The starting design was a helical minibinder of 63 residues, directed against an N-acetyltransferase domain-containing protein. All structures and binding effects described here were computed, not measured.

Target sequence: MVIGCVEASHCSHALLAYHGGMAGSSLMVQTVRGTQVLPHLDAVAQLRISVFGAWPYLYQGDAAYERDYLAAYAASPDSVFVLARDGDAVIGASTGLPLLDDSDAFHAPFRAAGIDPAGVFYFGESVLLPAYRGQGIGHAFFDRREAHARALGRFASTAFCSVERAPDDPRQPADYRPNDAFWRKRGYAPQPGMRVHLQWAELQHGEIDHSLVVWTRALSQ

Starting binder: MDPEVERIIRELAERAKTSPRARKVLEIILRVLRRYPDLSDDEQRLVVREFLKFLGDPSLRKL

The predicted pose of the binder on its target:
């Protein structure tokens, strides 16, 4: 199961703080790929369970499922993880892989729209602990994954999906801020005719179907 | 292919007949070996051990 990202759409003005090895800050951004992701999978699994437990996903975490999901990235040679660290702690993670290396559920809306999945680099998620939001880490996650996809040289676009919720859902926290403005600032647009349908367990509701809107951005050289 | 990796694959294949977990682990390992054809024997062994550790139940981790 691939769940859309939780990004800080109201990102901090301190974008320079996210260069790896920044003096005076314990925050680092690290990019790893392919089998190099293996030592980090447990930390990323825990971040996903923690962050996606909140609105709008309300995901009831399942460690066995998380392990199977994340192992697929290690089995994809062109996959990428972007890790945010505070000292030794992994406090955020962002993932991507060739769309063809993801499950068939993600291929179908692209094929139906006449888009060859082989030309798409997919962003699986961005997860960031709330205490670290608003410092430009979300931009670094997108910058690093887009640079990775561009360097591979075979992708026409990058894409991700985001869960749809009714605008009047009573479970939405009063202080929730959607990521739509941040994603538009990154140059992404929602594709209303392209949806992914996924099941995951919601807290207290069991496995239920969710509809996710596909967001895309063209990659230019 | 590394001889220890060959033994692990054979054991996983036998267990996959009755264990969905062993079947899943085997599928991932075979995909990795196909998708990373340039791994040395030592690298194959390390990668397979990491997958067993991450994905396996306690019995599979002992392989």
């Amino acid at each position: 199961m691939v769940i859309g990202c939780v990004e800080a759409s109201h990102c901090s003005h301190a974008l320079l703080a996210y260069h790896g090895g920044m003096a005076g800050s314990s925050l680092m951004v690290q990019t790893v790929r392919g089998t190099q992701v293996l030592p980090h999978l447990d930390a990323v699994a825990q971040l996903r369970i923690s962050v996606f437990g909140a609105w709008p996903y309300l995901y009831q975490g399942d460690a066995a499922y998380e392990r199977d999901y994340l192992a697929a990235y290690a089995a994809s040679p062109d996959s990428v993880f972007v890790l945010a660290r505070d000292g030794d702690a992994v406090i955020g993670a962002s993932t991507g892989l060739p769309l063809l290396d993801d499950s068939d559920a993600f291929h179908a809306p692209f094929r139906a729209a006449g888009i060859d999945p082989a030309g798409v680099f997919y962003f699986g998620e961005s997860v960031l602990l709330p205490a670290y939001r608003g410092q430009g880490i979300g931009h670094a996650f997108f910058d690093r994954r887009e640079a990775h996809a561009r360097a591979l040289g075979r992708f026409a676009s990058t894409a991700f999906c985001s869960v749809e919720r009714a605008p009047d859902d009573p479970r939405q926290p009063a202080d929730y801020r959607p990521n739509d403005a941040f994603w538009r600032k990154r140059g992404y647009a929602p594709q209303p005719g392209m949806r992914v349908h996924l099941q995951w367990a919601e807290l207290q509701h069991g496995e239920i179907d969710h509809s996710l809107v596909v967001w895309t951005r063209a990659l230019s050289q | 292919m590394d001889p220890e990796v060959e033994r692990i694959i054979r054991e996983l294949a036998e267990r996959a007949k009755t264990s969905p977990r062993a079947r899943k682990v085997l599928e991932i390992i075979l995909r990795v070996l196909r998708r990373y054809p340039d791994l040395s024997d030592d690298e194959q062994r390390l990668v397979v051990r990491e997958f067993l550790k991450f994905l396996g139940d306690p019995s599979l981790r002992k392989l």

The binder laid its second and third helices across a mostly helical patch of the target. Along helix 2, R21 formed a salt bridge with target D68 and K24 rested against the same residue. Binder I28 met target A71, R31 and V32 met target A75, and R35 touched target P77 while pairing with target D101. From the following loop, Y36 hydrogen-bonded to the backbone of target T35 and A74. On helix 3, V47 touched target T35, F51 covered target L38, A71 and A74, and L55 lay against target R67 and A71. Binder F54 sat among target L41, D42, R67 and L70.

The first step, F54Q in helix 3 of the binder, made the modelled interaction weaker. The phenylalanine had offered a broad nonpolar face to target L41 and L70, and a smaller, polar glutamine may have covered them poorly in this arrangement. The variant could not be placed reliably on the target, and the starting design remained the current lead.

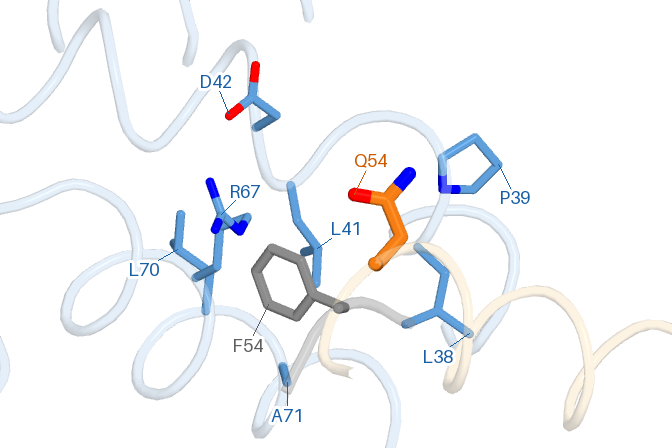
F54Q near target L41, D42, R67 and L70, with the old side chain in gray, the new one in orange and target residues in blue. Each close-up shows one of several predicted models, with close polar atoms joined by dashes; the description keeps to bonds found in a majority of the models.

Next door, L55W left the modelled interaction about the same. Tryptophan reached target R67 and A71 just as leucine had, so the larger ring found no new partner. Binder R21 and K24 lost touch with target D68, and Y36 with target A75, without an evident net cost. The mutation was not kept.

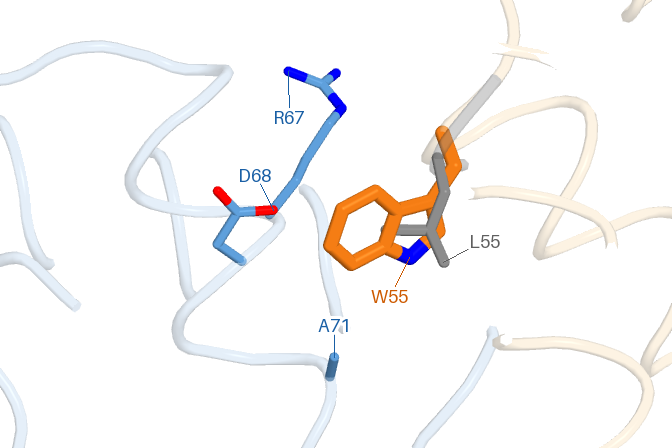
L55W beside target R67, D68 and A71.

With F51I, also in helix 3, the design was expected to be a stronger binder. Phenylalanine had spanned target L38, A71 and A74, whereas isoleucine touched only L38. The binder shifted, moving I28 from target A71 to A74 and A75 and giving R35 a salt bridge with target D78, while K24 and V32 lost contacts. A more compact hydrophobic side chain may have let the helices settle more comfortably. This variant became the current lead.

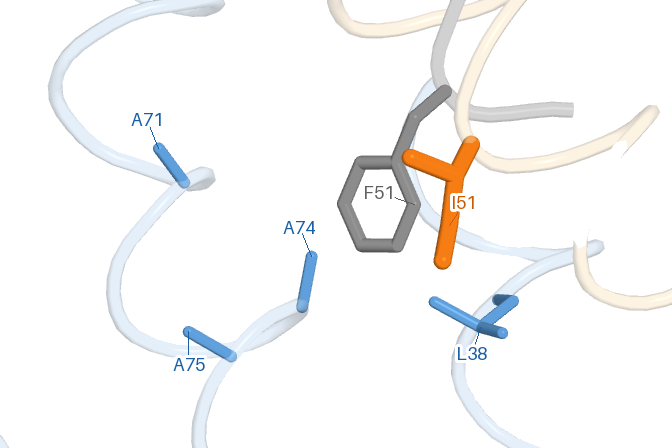
F51I with target L38, A71, A74 and A75.

The next step combined R35A in helix 2 with F54Q, and the modelled interaction got much stronger. Alanine gave up the salt bridge to target D78 but fitted against target A75 and P77. Glutamine left target A45 and L70, lay against L38, P39 and L41, and made hydrogen bonds involving backbone atoms with target D42 and R67. The binder shifted again, returning K24 to target D68 and I28 to target A71.

F54Q had been unfavorable in the starting design, so its effect may depend on I51, A35 or both, although R35A could also have supplied the gain. Both mutations joined F51I in the current lead.

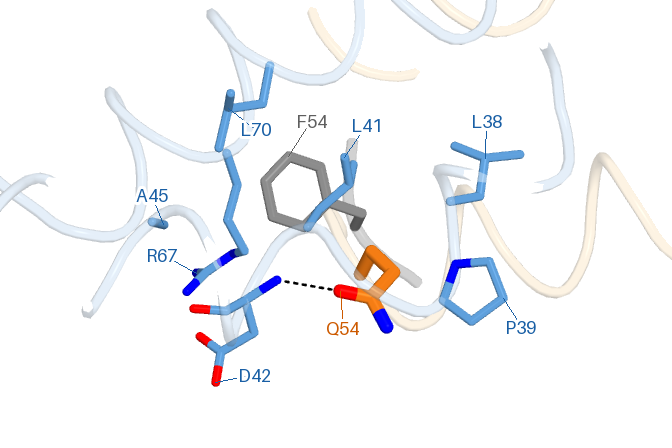
F54Q among target L38, P39, L41, D42 and R67.

Pairing R21L in helix 2 with E50Q in helix 3 made the modelled interaction much weaker. Leucine touched target R67 but could not replace the arginine's salt bridge to target D68. Glutamine kept the glutamate's contacts with target L38 and P39, while nearby contacts were redistributed from binder Q54 toward L55. The missing charge pair was a plausible cause, though the mutations were not separated. Neither was kept.

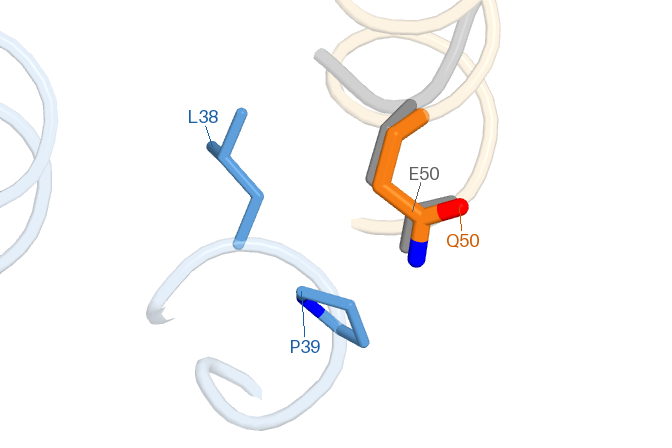
E50Q next to target L38 and P39.

A much weaker binder was also expected from Q54S with L55F. Serine hydrogen-bonded to the backbone of target L38, but lost the glutamine's packing against target L38, P39 and L41 and its bond to D42. Phenylalanine spread over target L41, R67, D68 and A71. Wider coverage at one position apparently did not make up for a shorter side chain at its neighbor, or was itself a poor fit. The current lead stood.

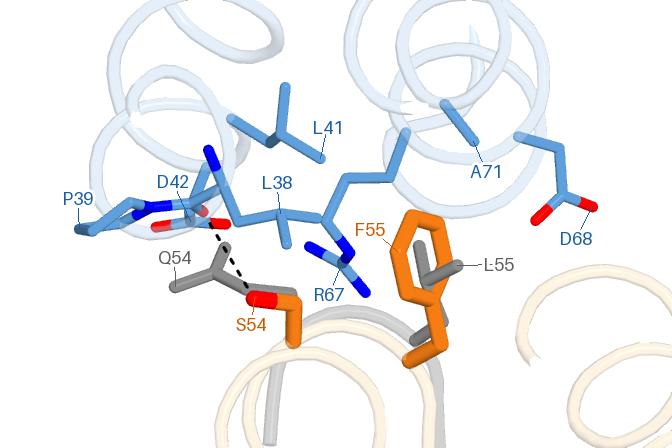
Q54S and L55F with target L38, L41, D42, R67, D68 and A71.

When I28H in helix 2 was combined with Y36L in the loop, the modelled interaction became much weaker, and no dependable bound arrangement emerged. Isoleucine had given target A71 a nonpolar partner, a role less suited to histidine. Tyrosine had hydrogen-bonded to the backbone of target T35 and A74, which a leucine side chain cannot do. Either loss could have mattered, and the pair was dropped.

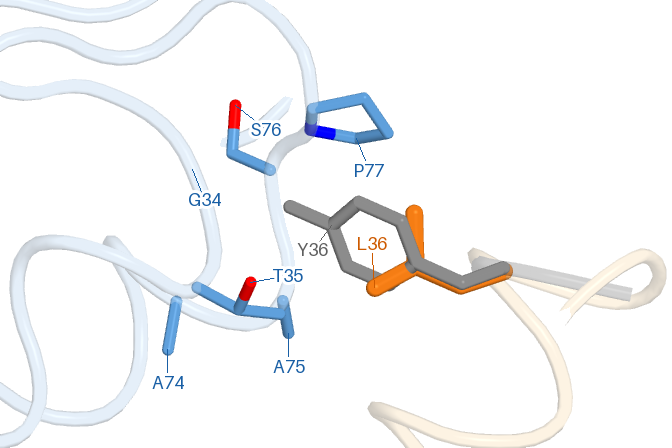
Y36L, overlaid on the current lead's pose, near target T35, A74 and P77.

R21H alone gave a design expected to be a weaker binder. Histidine, shorter than arginine and mostly uncharged, made no lasting contact in place of the salt bridge to target D68. Binder Q54 also lost target L41 and D42. This single mutation supported the idea that position 21 benefits from both reach and positive charge, and arginine stayed.

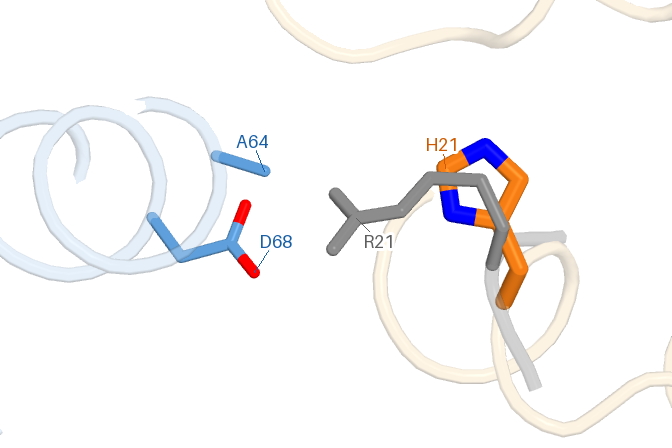
R21H near target A64 and D68.

The modelled interaction got much weaker with E50G. Glutamate had rested against target L38 and P39, and glycine had no side chain to offer them. Glycine also tends to destabilize helices, so the cost may have come from a looser helix 3 as well as lost packing. The current lead kept E50.

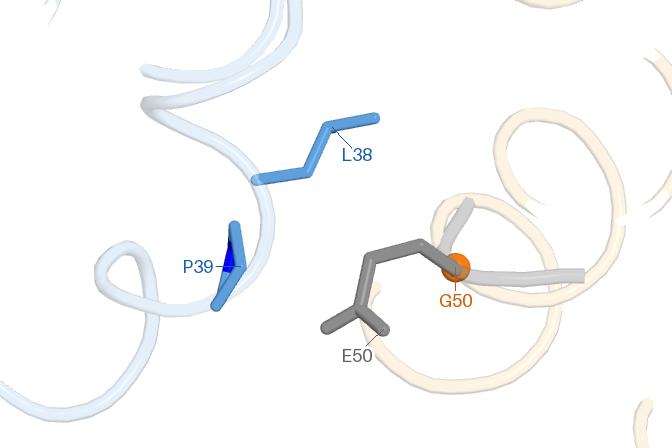
E50G beside target L38 and P39.

After Q54H, the modelled interaction was weaker. Histidine still touched target L38 and P39, but lost L41 and the hydrogen bonds with D42 and R67, while binder E50 slipped off target P39. The rigid ring probably followed this surface less well than the flexible glutamine, which was retained.

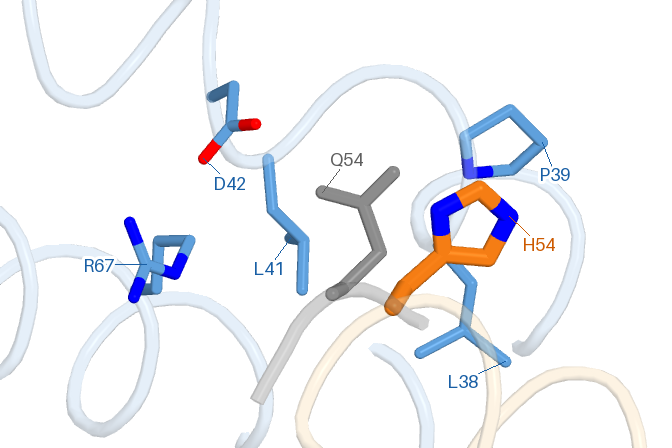
Q54H among target L38, P39, L41, D42 and R67.

The design carrying R21T and, in helix 3, V47L was expected to be a much weaker binder. Threonine made no stable contact, and leucine simply touched target T35 as valine had. Binder K24 took up a salt bridge with target D68, but E50 and Q54 both lost contacts. The result again fitted a preference for arginine at position 21, though the added bulk at 47 may have contributed. Both mutations were set aside.

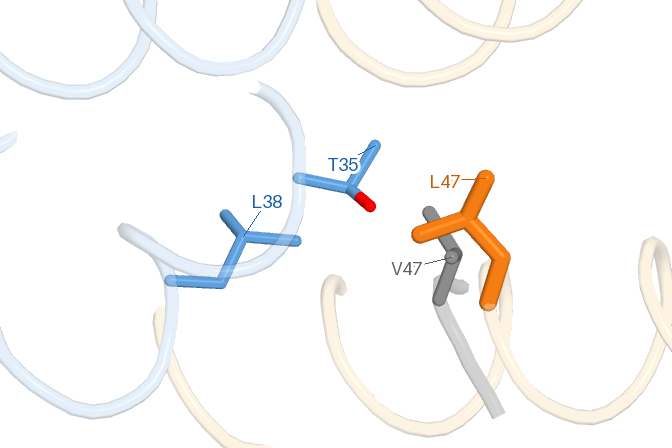
V47L next to target T35 and L38.

Combining R31W in helix 2 with the reversion I51F made the modelled interaction much weaker. Arginine had only grazed target A72 and A75, and isoleucine had sat against target L38. The variant's placement was too uncertain to read new contacts. The earlier comparison at position 51 had favored isoleucine, which made the returning ring a suspect, but the tryptophan's share was unknown. Neither mutation was carried forward.

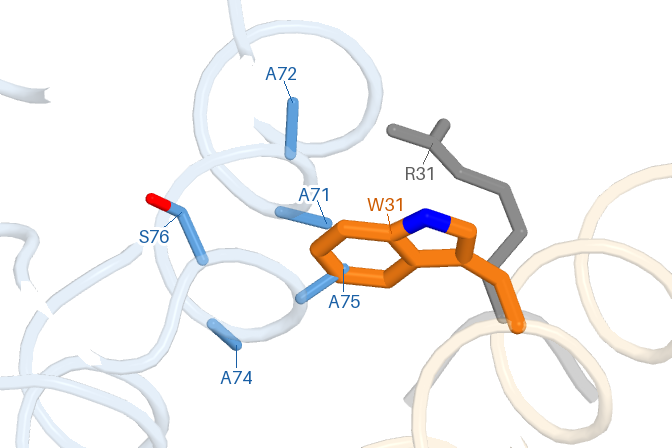
R31W, superimposed on the current lead's pose, near target A71, A72 and A75.

R31W was then paired with V47Y, and again a much weaker binder was expected. Valine's small contact with target T35 and arginine's glancing one with target A72 and A75 gave way to a model with no trustworthy binding position. Large aromatic rings may have crowded these sites, but because tryptophan was never tried alone at position 31, it could not be singled out. The current lead was unchanged.

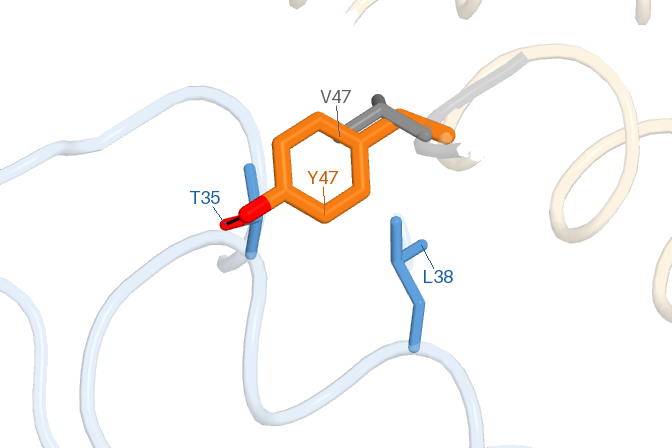
V47Y beside target T35 and L38.

With V32F in helix 2 and V47F in helix 3, the modelled interaction got much weaker. Binder F32 kept target A74 and traded A75 for T35 and L38, while F47 added target L38 to its contact with T35. Meanwhile binder Q54 lost target L38 and P39. The two rings converged on the same patch and may have displaced the glutamine from it. Both valines stayed.

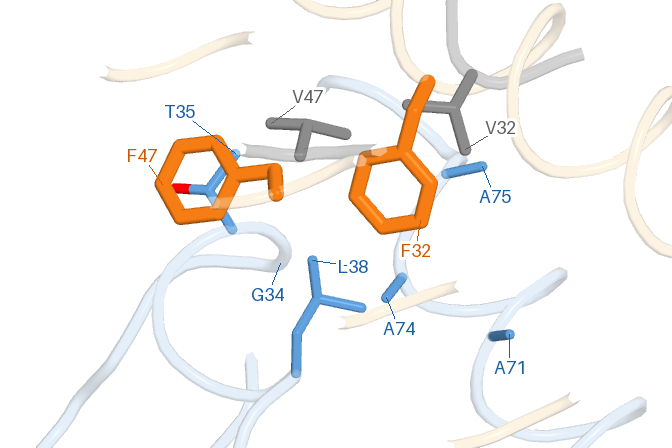
V32F and V47F around target T35, L38, A74 and A75.

K24Y in helix 2 together with Y36I in the loop was likewise expected to give a much weaker binder. No reliable complex was predicted. The first mutation removed a positive side chain from beside target D68, and the second removed the tyrosine that bonded to the backbone of target T35 and A74. This was consistent with an anchoring role for Y36, without isolating it. The pair was discarded.

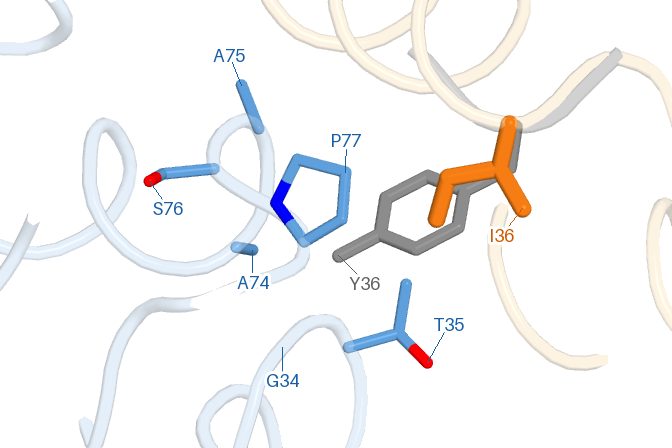
Y36I, laid onto the current lead's pose, near target T35, A74 and P77.

Two mutations in helix 2, R31V and A35M, left the modelled interaction much weaker and the binder's position unresolved. Alanine had fitted against target A75 and P77, where methionine may have lacked room in this pose. Arginine had made little contact with the target, but valine is less comfortable in a helix. Neither explanation was tested separately, and the current lead held.

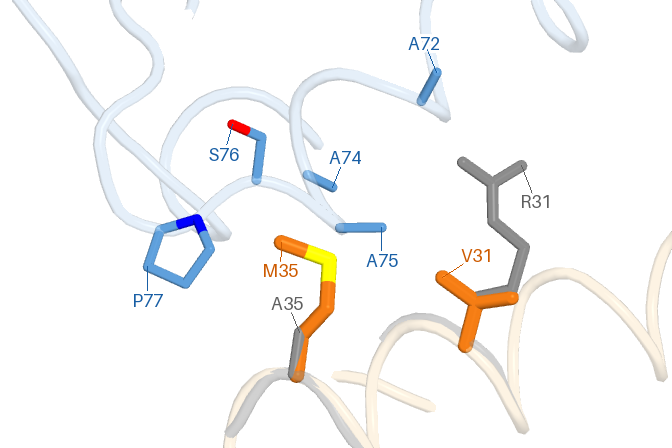
R31V and A35M, overlaid on the current lead's pose, with target A72, A75 and P77.

L39F in the binder's loop and L46E in helix 3 together made the modelled interaction stronger. Neither leucine had been in consistent contact with the target. Phenylalanine now reached target T35, while glutamate remained out of contact. The ring may have extended the interface, and a charged residue may have suited position 46, but their contributions could not be separated. Binder Q54 lost target L41 and its hydrogen bond to D42, suggesting that those contacts were dispensable here. Both mutations were kept.

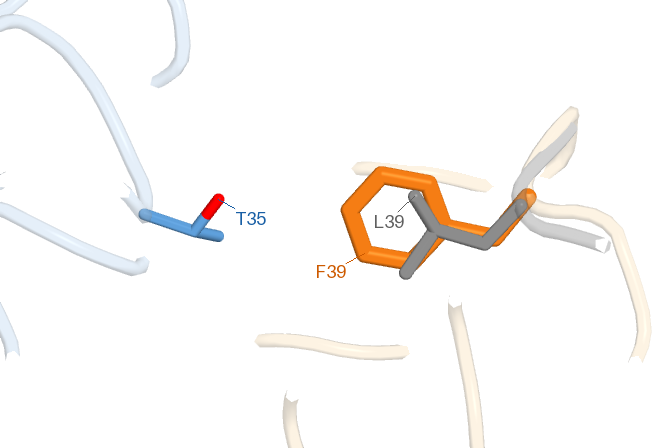
L39F beside target T35.

This design was the best overall. It carried R35A, L39F, L46E, F51I and F54Q, had a confidently predicted interface, and was expected to be a much stronger binder than the start.

Final binder: MDPEVERIIRELAERAKTSPRARKVLEIILRVLRAYPDFSDDEQREVVREILKQLGDPSLRKL

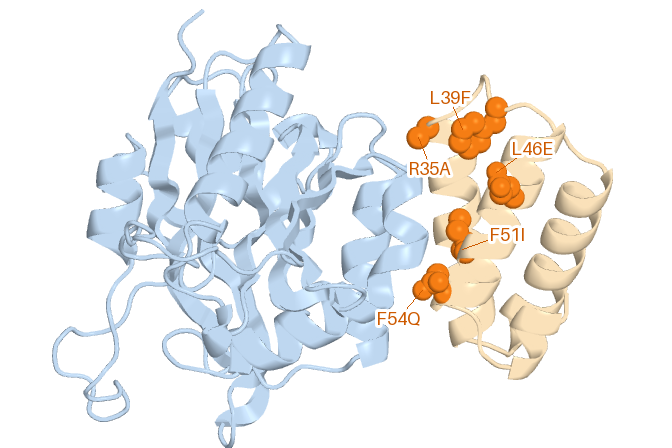
The final complex, with the target in pale blue, the binder in pale orange and side chains that differ from the start as orange spheres.

Against this target, the predictions favored a long, positive side chain at binder position 21 to pair with target D68, with K24 alongside. The target's alanine-rich stretch of A71, A74 and A75 was matched by modest nonpolar side chains at binder I28, V32 and A35. In the binder's loop, the favored design kept Y36 for hydrogen bonds to the target backbone and placed F39, introduced together with E46, against target T35. Along helix 3, the predictions favored compact V47 and I51 against target T35 and L38 respectively, long polar E50 and Q54 across target L38 and P39, and L55 against target R67. Glutamine at 54 was favored only in the company of I51 and A35.

The predictions disfavored replacing binder R21, putting glycine at 50 or putting histidine at 54. They also disfavored combinations that removed Y36, shortened Q54, put methionine at 35, or placed aromatic rings at 31, 32, 47 or 51. On this surface, side chains that fitted closely generally fared better than ones that simply touched more of the target.